# Mutations at the interface of a minibinder with arsenate reductase

An arginine on one helix of arsenate reductase from Alphaproteobacteria gave this site its character, offering both a charged tip for salt bridges and a long stem for nonpolar packing. An 80-residue, four-helix minibinder was modelled against the surface around it. All structures and changes in binding described here were computational predictions, and none was checked by measurement.

Target sequence: MRLFGLKNCDTCRKALKSLPDARFIDVRSDGVPEELLVSALDQFGDALLNTRSTTWRGLDQNERAEPPLDLLKKHPTLMKRPLIESHDGQLFLGWTAEVRSALNVDRATTDQARRPMIRSTESGPAPLTTMMSSTVIHSRR

Starting binder: GFARELRRVIREFLREAYRMSGEYAREAREKFEILLKEVERASDEAAERIIREYIEDEENYLIREAIREMYREARRRAAQ

In silico complex, binder last:
């Protein structure tokens, strides 16, 4: 099972907590295979694009008119997260009740089998508010 | 007013983000630049609406908290 997302994304962190067998793939660092993007676009259409994202807000009219596949290859952060590929190659988008049900996540016995992720998904942030009124934003540690 | 103070605060956050390295700093620089452009010519009312939308829509909890702090600081300065 593969989960495509971003390591600081709330929904991706929640999904990974419930999916101990999933391998996390950071779409910014590692990208999404083109064949998988094609399959996801075929299945989800425009729902794959996150038009509420800051990345989308930064695009002009000409950029927004580009083919969705080209947009997603150029701007991985436009893809809605998480995109989950099951062991049999089925695709799921987001962390909705329908997705959790299809992946059998909300069963009581899964809590006892639950394991934390092996990899830390990030270091703790420096509190932004403690770095003066202009605050320093720094890498995780 | 609020919009003027918000633009000043965003520029301060950008200055610090450009002094940093790493994936968080790169994402912050990109997103704070987009926010600054969107509020560059905004009225106080439009700037308030825009930054509230950015806070609501941001999925990266580190970036969201930074933008929330920009909002608080701009409100504080504008009240002076």
């Amino acid at each position: 099972m593969r989960l495509f997302g971003l390591k600081n994304c709330d929904t991706c962190r929640k999904a990974l907590k419930s999916l101990p067998d999933a391998r996390f793939i950071d779409v910014r660092s590692d990208g999404v295979p083109e064949e998988l993007l094609v399959s996801a676009l075929d299945q989800f259409g425009d729902a794959l694009l996150n038009t509420r994202s800051t990345t989308w807000r930064g695009l002009d009219q000409n950029e927004r008119a580009e083919p969705p596949l080209d947009l997603l290859k150029k701007h991985p952060t436009l893809m809605k997260r998480p995109l989950i590929e099951s062991h049999d190659g089925q695709l799921f988008l987001g962390w909705t009740a329908e997705v959790r049900s299809a992946l059998n996540v909300d069963r009581a016995t899964t809590d006892q089998a639950r394991r934390p992720m092996i990899r830390s998904t990030e270091s703790g942030p420096a509190p932004l508010t403690t770095m003066m009124s202009s605050t320093v934003i720094h890498s995780r540690r | 007013g609020f919009a003027r103070e918000l633009r000043r605060v965003i520029r301060e956050f950008l200055r610090e983000a450009y002094r940093m390295s790493g994936e968080y700093a790169r994402e912050a620089r990109e997103k704070f630049e987009i926010l600054l452009k969107e509020v560059e010519r905004a009225s106080d009312e439009a700037a308030e609406r825009i930054i509230r939308e950015y806070i609501e829509d941001e999925e990266n909890y580190l970036i969201r908290e930074a933008i929330r702090e920009m909002y608080r600081e701009a409100r504080r300065r504008a009240a002076q």

In the starting model, that arginine, target R57, formed salt bridges with binder E53 and D57, while binder I34 and Y54 lay against both it and target T54. Binder E59, N60, Y61 and R64 met the target stretch from N8 to R13, and binder E27 paired with target R28. Each mutant was compared with the reference, meaning the best design up to that point, and a mutation was carried forward only if it improved predicted binding.

## Y54→F

Binder mutation Y54→F left predicted affinity essentially unchanged. On helix 3, phenylalanine rested against target T54 and R57 as tyrosine had, suggesting that the ring supplied this packing. Elsewhere, new contacts with target S133 and V136 may have offset the loss of a salt bridge to R57 and a backbone hydrogen bond to D10.

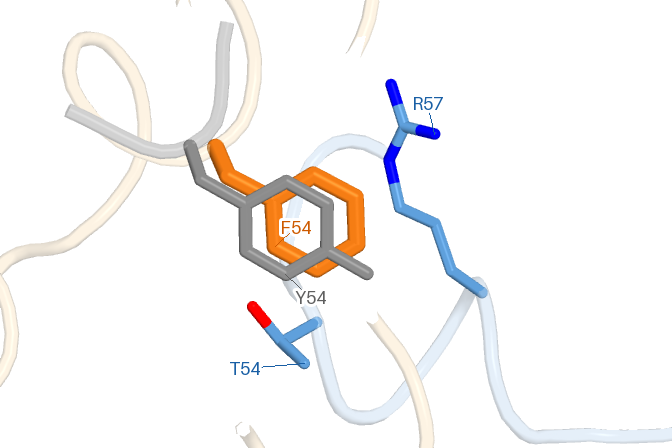
Y54→F, with the old side chain in gray, the new one in orange, and target T54 and R57 in blue. These views use one predicted model apiece and draw its polar contacts as dashes; a bond that most other predictions lack is treated as absent in the text.

## I34→D

The I34→D mutant was predicted to bind more weakly. Isoleucine on binder helix 2 had fitted against target T54, R57 and G58, whereas the mutant could not be placed reliably. Aspartate probably removed useful nonpolar surface and put a charge where it was costly to shed water.

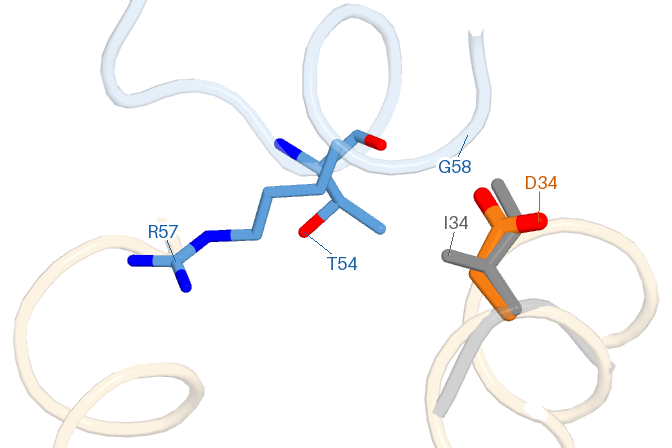
I34→D, overlaid on the reference pose, with target T54, R57 and G58.

## S21→N

With S21→N, predicted binding stayed about level. Neither serine nor asparagine in this binder loop made a lasting contact with the target. The pose shifted, bringing binder E73 against target R140 but also placing the positive binder R76 near that arginine, with no evident net benefit.

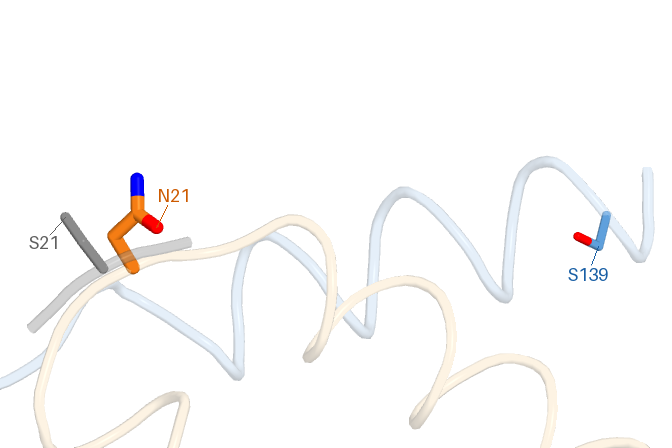
S21→N, shown with target S139.

## K31→Y

K31→Y was predicted to boost binding greatly, and this mutant became the reference. Both residues, on binder helix 2, contacted target T54, but with tyrosine the pose shifted and binder M20 reached target M132. A rigid aromatic ring may have suited the threonine better than flexible lysine, and removing a positive charge beside an arginine-rich surface may also have helped.

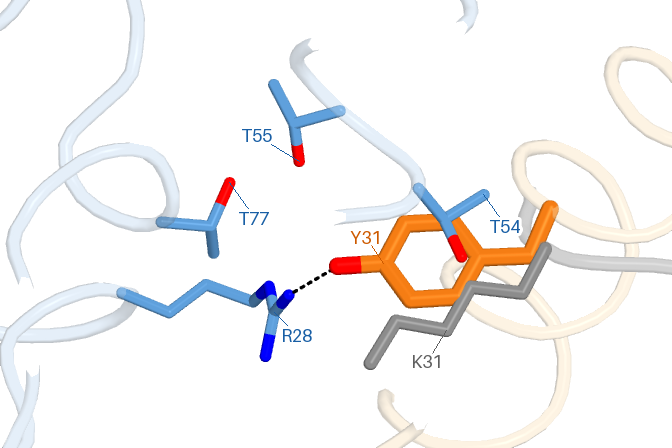
K31→Y among target R28, T54, T55 and T77.

## R64→F

After R64→F, predicted affinity decreased sharply. The arginine on binder helix 4 had formed a salt bridge with target D10, which phenylalanine could not supply. No dependable pose emerged, consistent with that charge pair helping to anchor the binder.

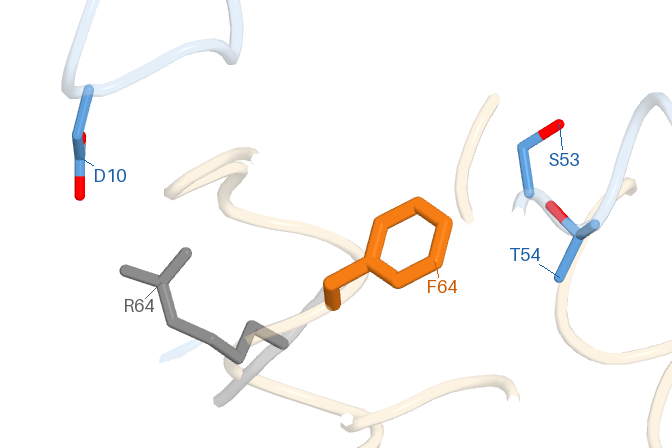
R64→F with target D10, S53 and T54.

## E12→Q

The E12→Q mutant was predicted to bind about as tightly as the reference. Glutamate on binder helix 1 had no stable target partner, while glutamine lay against target V136, and binder Y24 gained a contact with target L128. These additions apparently contributed little.

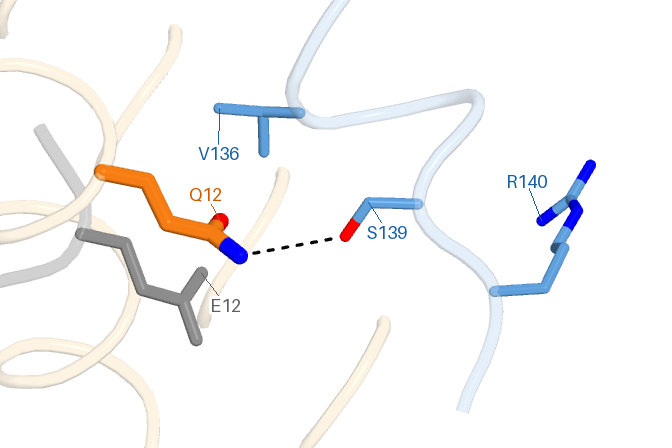
E12→Q alongside target V136, S139 and R140.

## L62→W

L62→W was predicted to weaken binding severely. Leucine on binder helix 4 had only grazed target N8, L128 and T129, yet tryptophan left the binder's placement uncertain. The bulky indole may not have fitted a space that accommodated leucine.

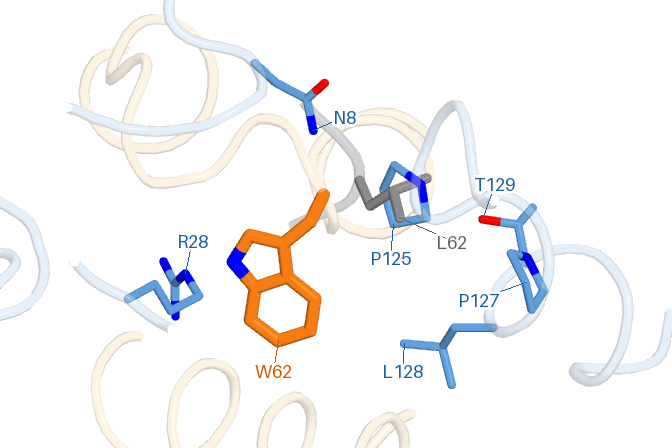
L62→W with target N8, R28, P125, P127, L128 and T129.

## R77→Q

R77→Q made no appreciable difference to predicted affinity. Near the end of binder helix 4, neither side chain engaged the target consistently. The pose moved and binder Y61 lost its contact with target P125, at no apparent cost.

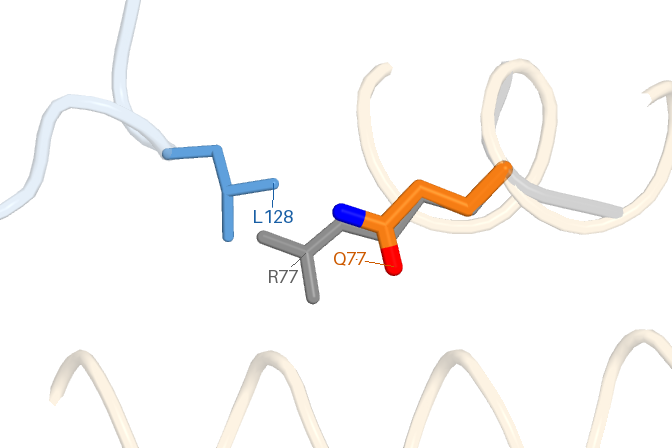
R77→Q and target L128, with the earlier binder overlaid on the new pose.

## L62→K

The L62→K mutant was predicted to bind far more weakly. Leucine's light contacts with target N8, L128 and T129 gave way to a complex with no reliable arrangement. Since both a large aromatic residue and a charged one fared badly, this position probably needed a moderately sized hydrophobic side chain, perhaps partly to support the binder's own fold.

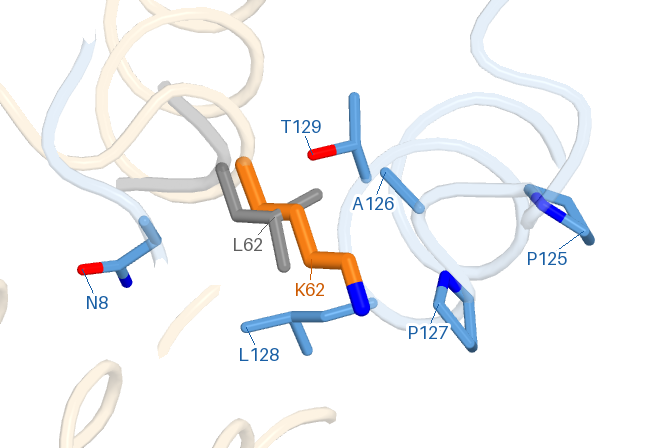
L62→K with target N8 and the stretch from P125 to T129.

## E38→F

E38→F was predicted to diminish binding greatly. Glutamate on binder helix 2 had made only marginal contact with target R57, and the phenylalanine mutant had no well-defined pose. Lost attraction to the arginine was a plausible cause, although so slight a contact did not fully explain the size of the effect.

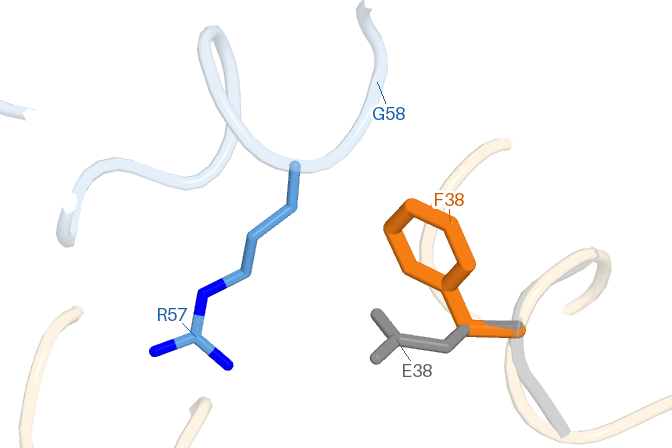
E38→F, superimposed on the reference pose, with target R57 and G58.

## E58→Q

With E58→Q, predicted affinity decreased. In the loop after binder helix 3, glutamine preserved glutamate's hydrogen bond to target T54. Binder M20 gained contacts with target L128 and M131, and binder Y24 with L128, while binder Y61 parted from target P125. These exchanges offered no clear explanation, but the negative charge may have mattered near the target's arginines.

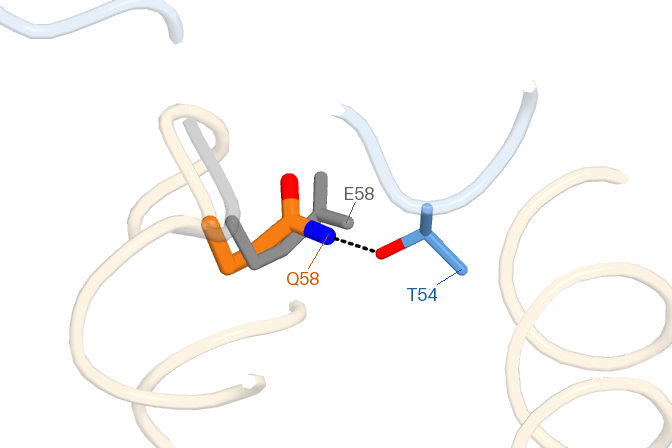
E58→Q beside target T54.

## Y54→F in the Y31 background

Y54→F, now made in the binder carrying Y31, was predicted to weaken binding. The ring still met target T54 and R57, but packing was lost between binder E27 and target R28, binder E59 and target C9, and binder Y61 and target P125. Because the same mutation had been neutral earlier, the value of the hydroxyl seemed to depend on the surrounding residues or the pose.

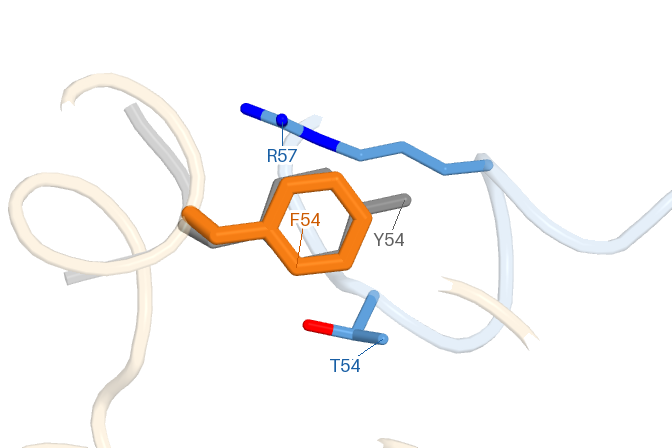
Y54→F with target T54 and R57.

## R64→N

For R64→N, the prediction was a large decrease in affinity. Asparagine, though polar, was short and uncharged and could not reproduce the salt bridge to target D10, and the binder's position became uncertain. Together with R64→F, this suggested a need for arginine's charge, its reach, or both.

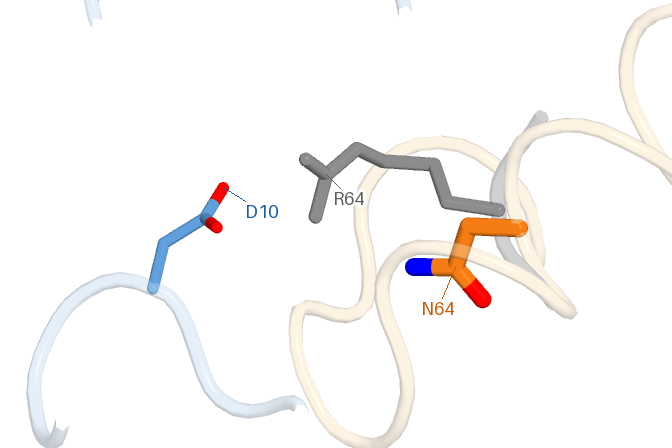
R64→N, shown with target D10.

## D57→F

The D57→F mutant was predicted to bind more tightly and became the reference, retaining Y31. Aspartate on binder helix 3 had lain against target R52 and formed salt bridges with target R52 and R57. Phenylalanine gave up the bridges but kept the packing on R52, while binder E38 formed a new bridge to target R57. An aromatic face can sit favorably against arginine, so the exchange may have left each arginine with a suitable partner.

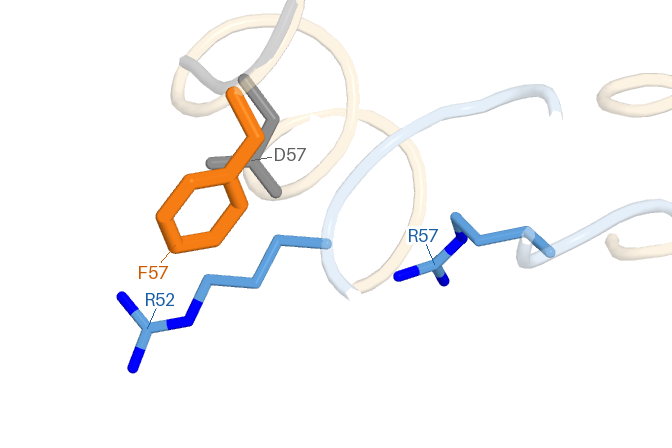
Binder D57→F with target R52 and R57.

## I67→F

I67→F was predicted to strengthen binding, and it joined Y31 and F57 in the reference. Isoleucine on binder helix 4 had no persistent target contact, and phenylalanine only brushed target T54. That contact hardly explained the gain; the larger ring may instead have steadied the binder helices behind the interface.

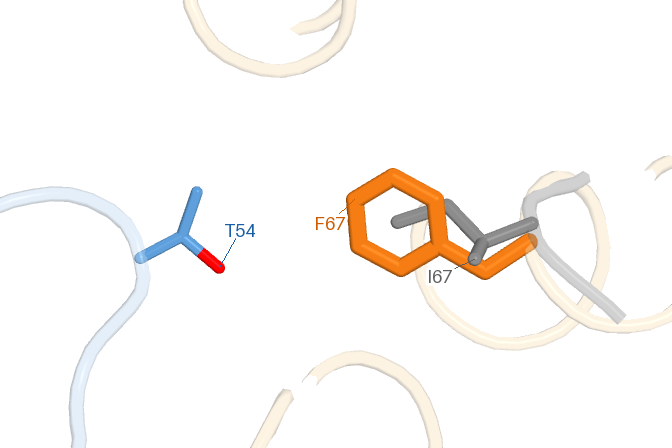
I67→F, shown with target T54.

## E12→D

After E12→D, predicted affinity was much the same. Glutamate on binder helix 1 had skimmed target V136 and S139 in this reference, whereas the shorter aspartate held no regular contact and the pose shifted. Those peripheral contacts appeared dispensable.

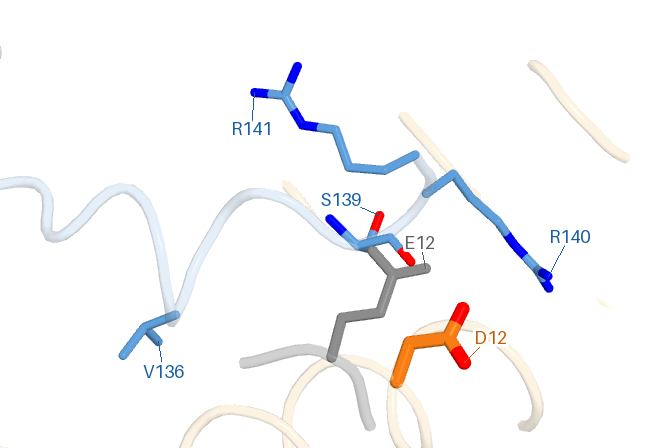
E12→D with target V136, S139, R140 and R141.

## E23→D

E23→D was predicted neither to boost nor to diminish binding appreciably. Shortening this acidic side chain on binder helix 2 traded a faint contact with target R28 for a faint one with target S29. Neither seemed to contribute much.

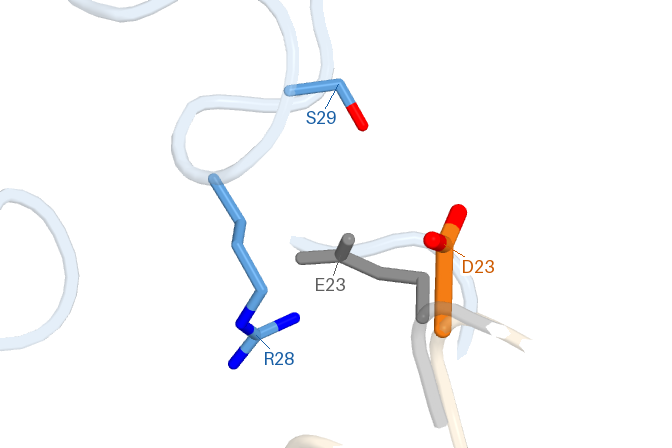
E23→D alongside target R28 and S29.

## E12→R

The charge reversal E12→R also left predicted binding about where it was. Arginine did not maintain glutamate's glancing contacts with target V136 and S139, although binder L62 settled against target L128. With glutamine, aspartate and arginine all tolerated, charge at binder position 12 appeared unimportant.

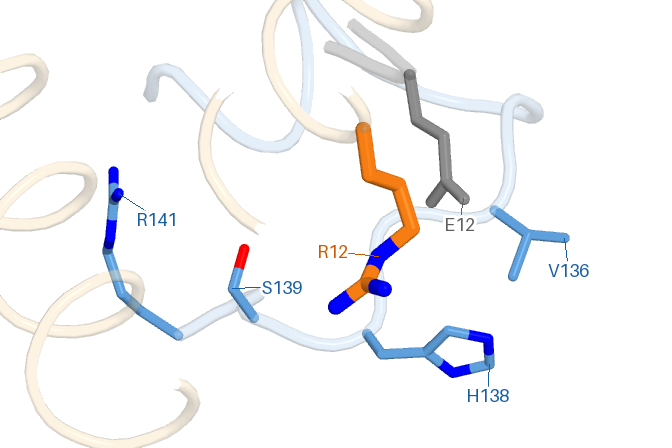
E12→R with target V136, H138, S139 and R141.

## K31→Y, D57→F and I67→F together

The best design overall carried K31→Y, D57→F and I67→F. It was predicted to bind far more tightly than the starting binder, and its interface was modelled with confidence.

Final binder: GFARELRRVIREFLREAYRMSGEYAREAREYFEILLKEVERASDEAAERIIREYIEFEENYLIREAFREMYREARRRAAQ

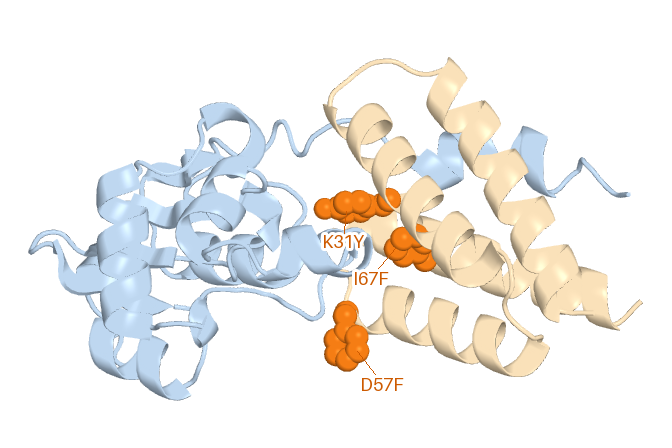
The whole final complex, with the target in pale blue, the binder in pale orange and the side chains that differ from the start as orange spheres.

The predictions favored a binder that covered the target helix around T54 and R57 with aromatic and aliphatic side chains. Binder Y31, I34 and Y54 supplied this surface, with Y31 also hydrogen-bonding to target T55 in the final model. Phenylalanine was preferred at binder position 57, against target R52, and at position 67. Acidic residues complemented this packing: binder E38 and E53 paired with target R57, binder E27 with target R28, and binder E59 with target R81, while binder E58 hydrogen-bonded to target T54.

On binder helix 4, the predictions favored a long, positive residue at position 64, facing target D10, and leucine at position 62, beside target N8. Binder Y61 also engaged target N8 and R13, and binder F13, E16 and M20 met target V136, M132 and M131 respectively, although these positions were never mutated.

Mutations at binder positions 12, 21, 23 and 77 made little predicted difference. The predictions argued against introducing charge at 34 or 62, adding bulk at 62, removing the charges at 38, 58 or 64, and dropping the Y54 hydroxyl once Y31 was present.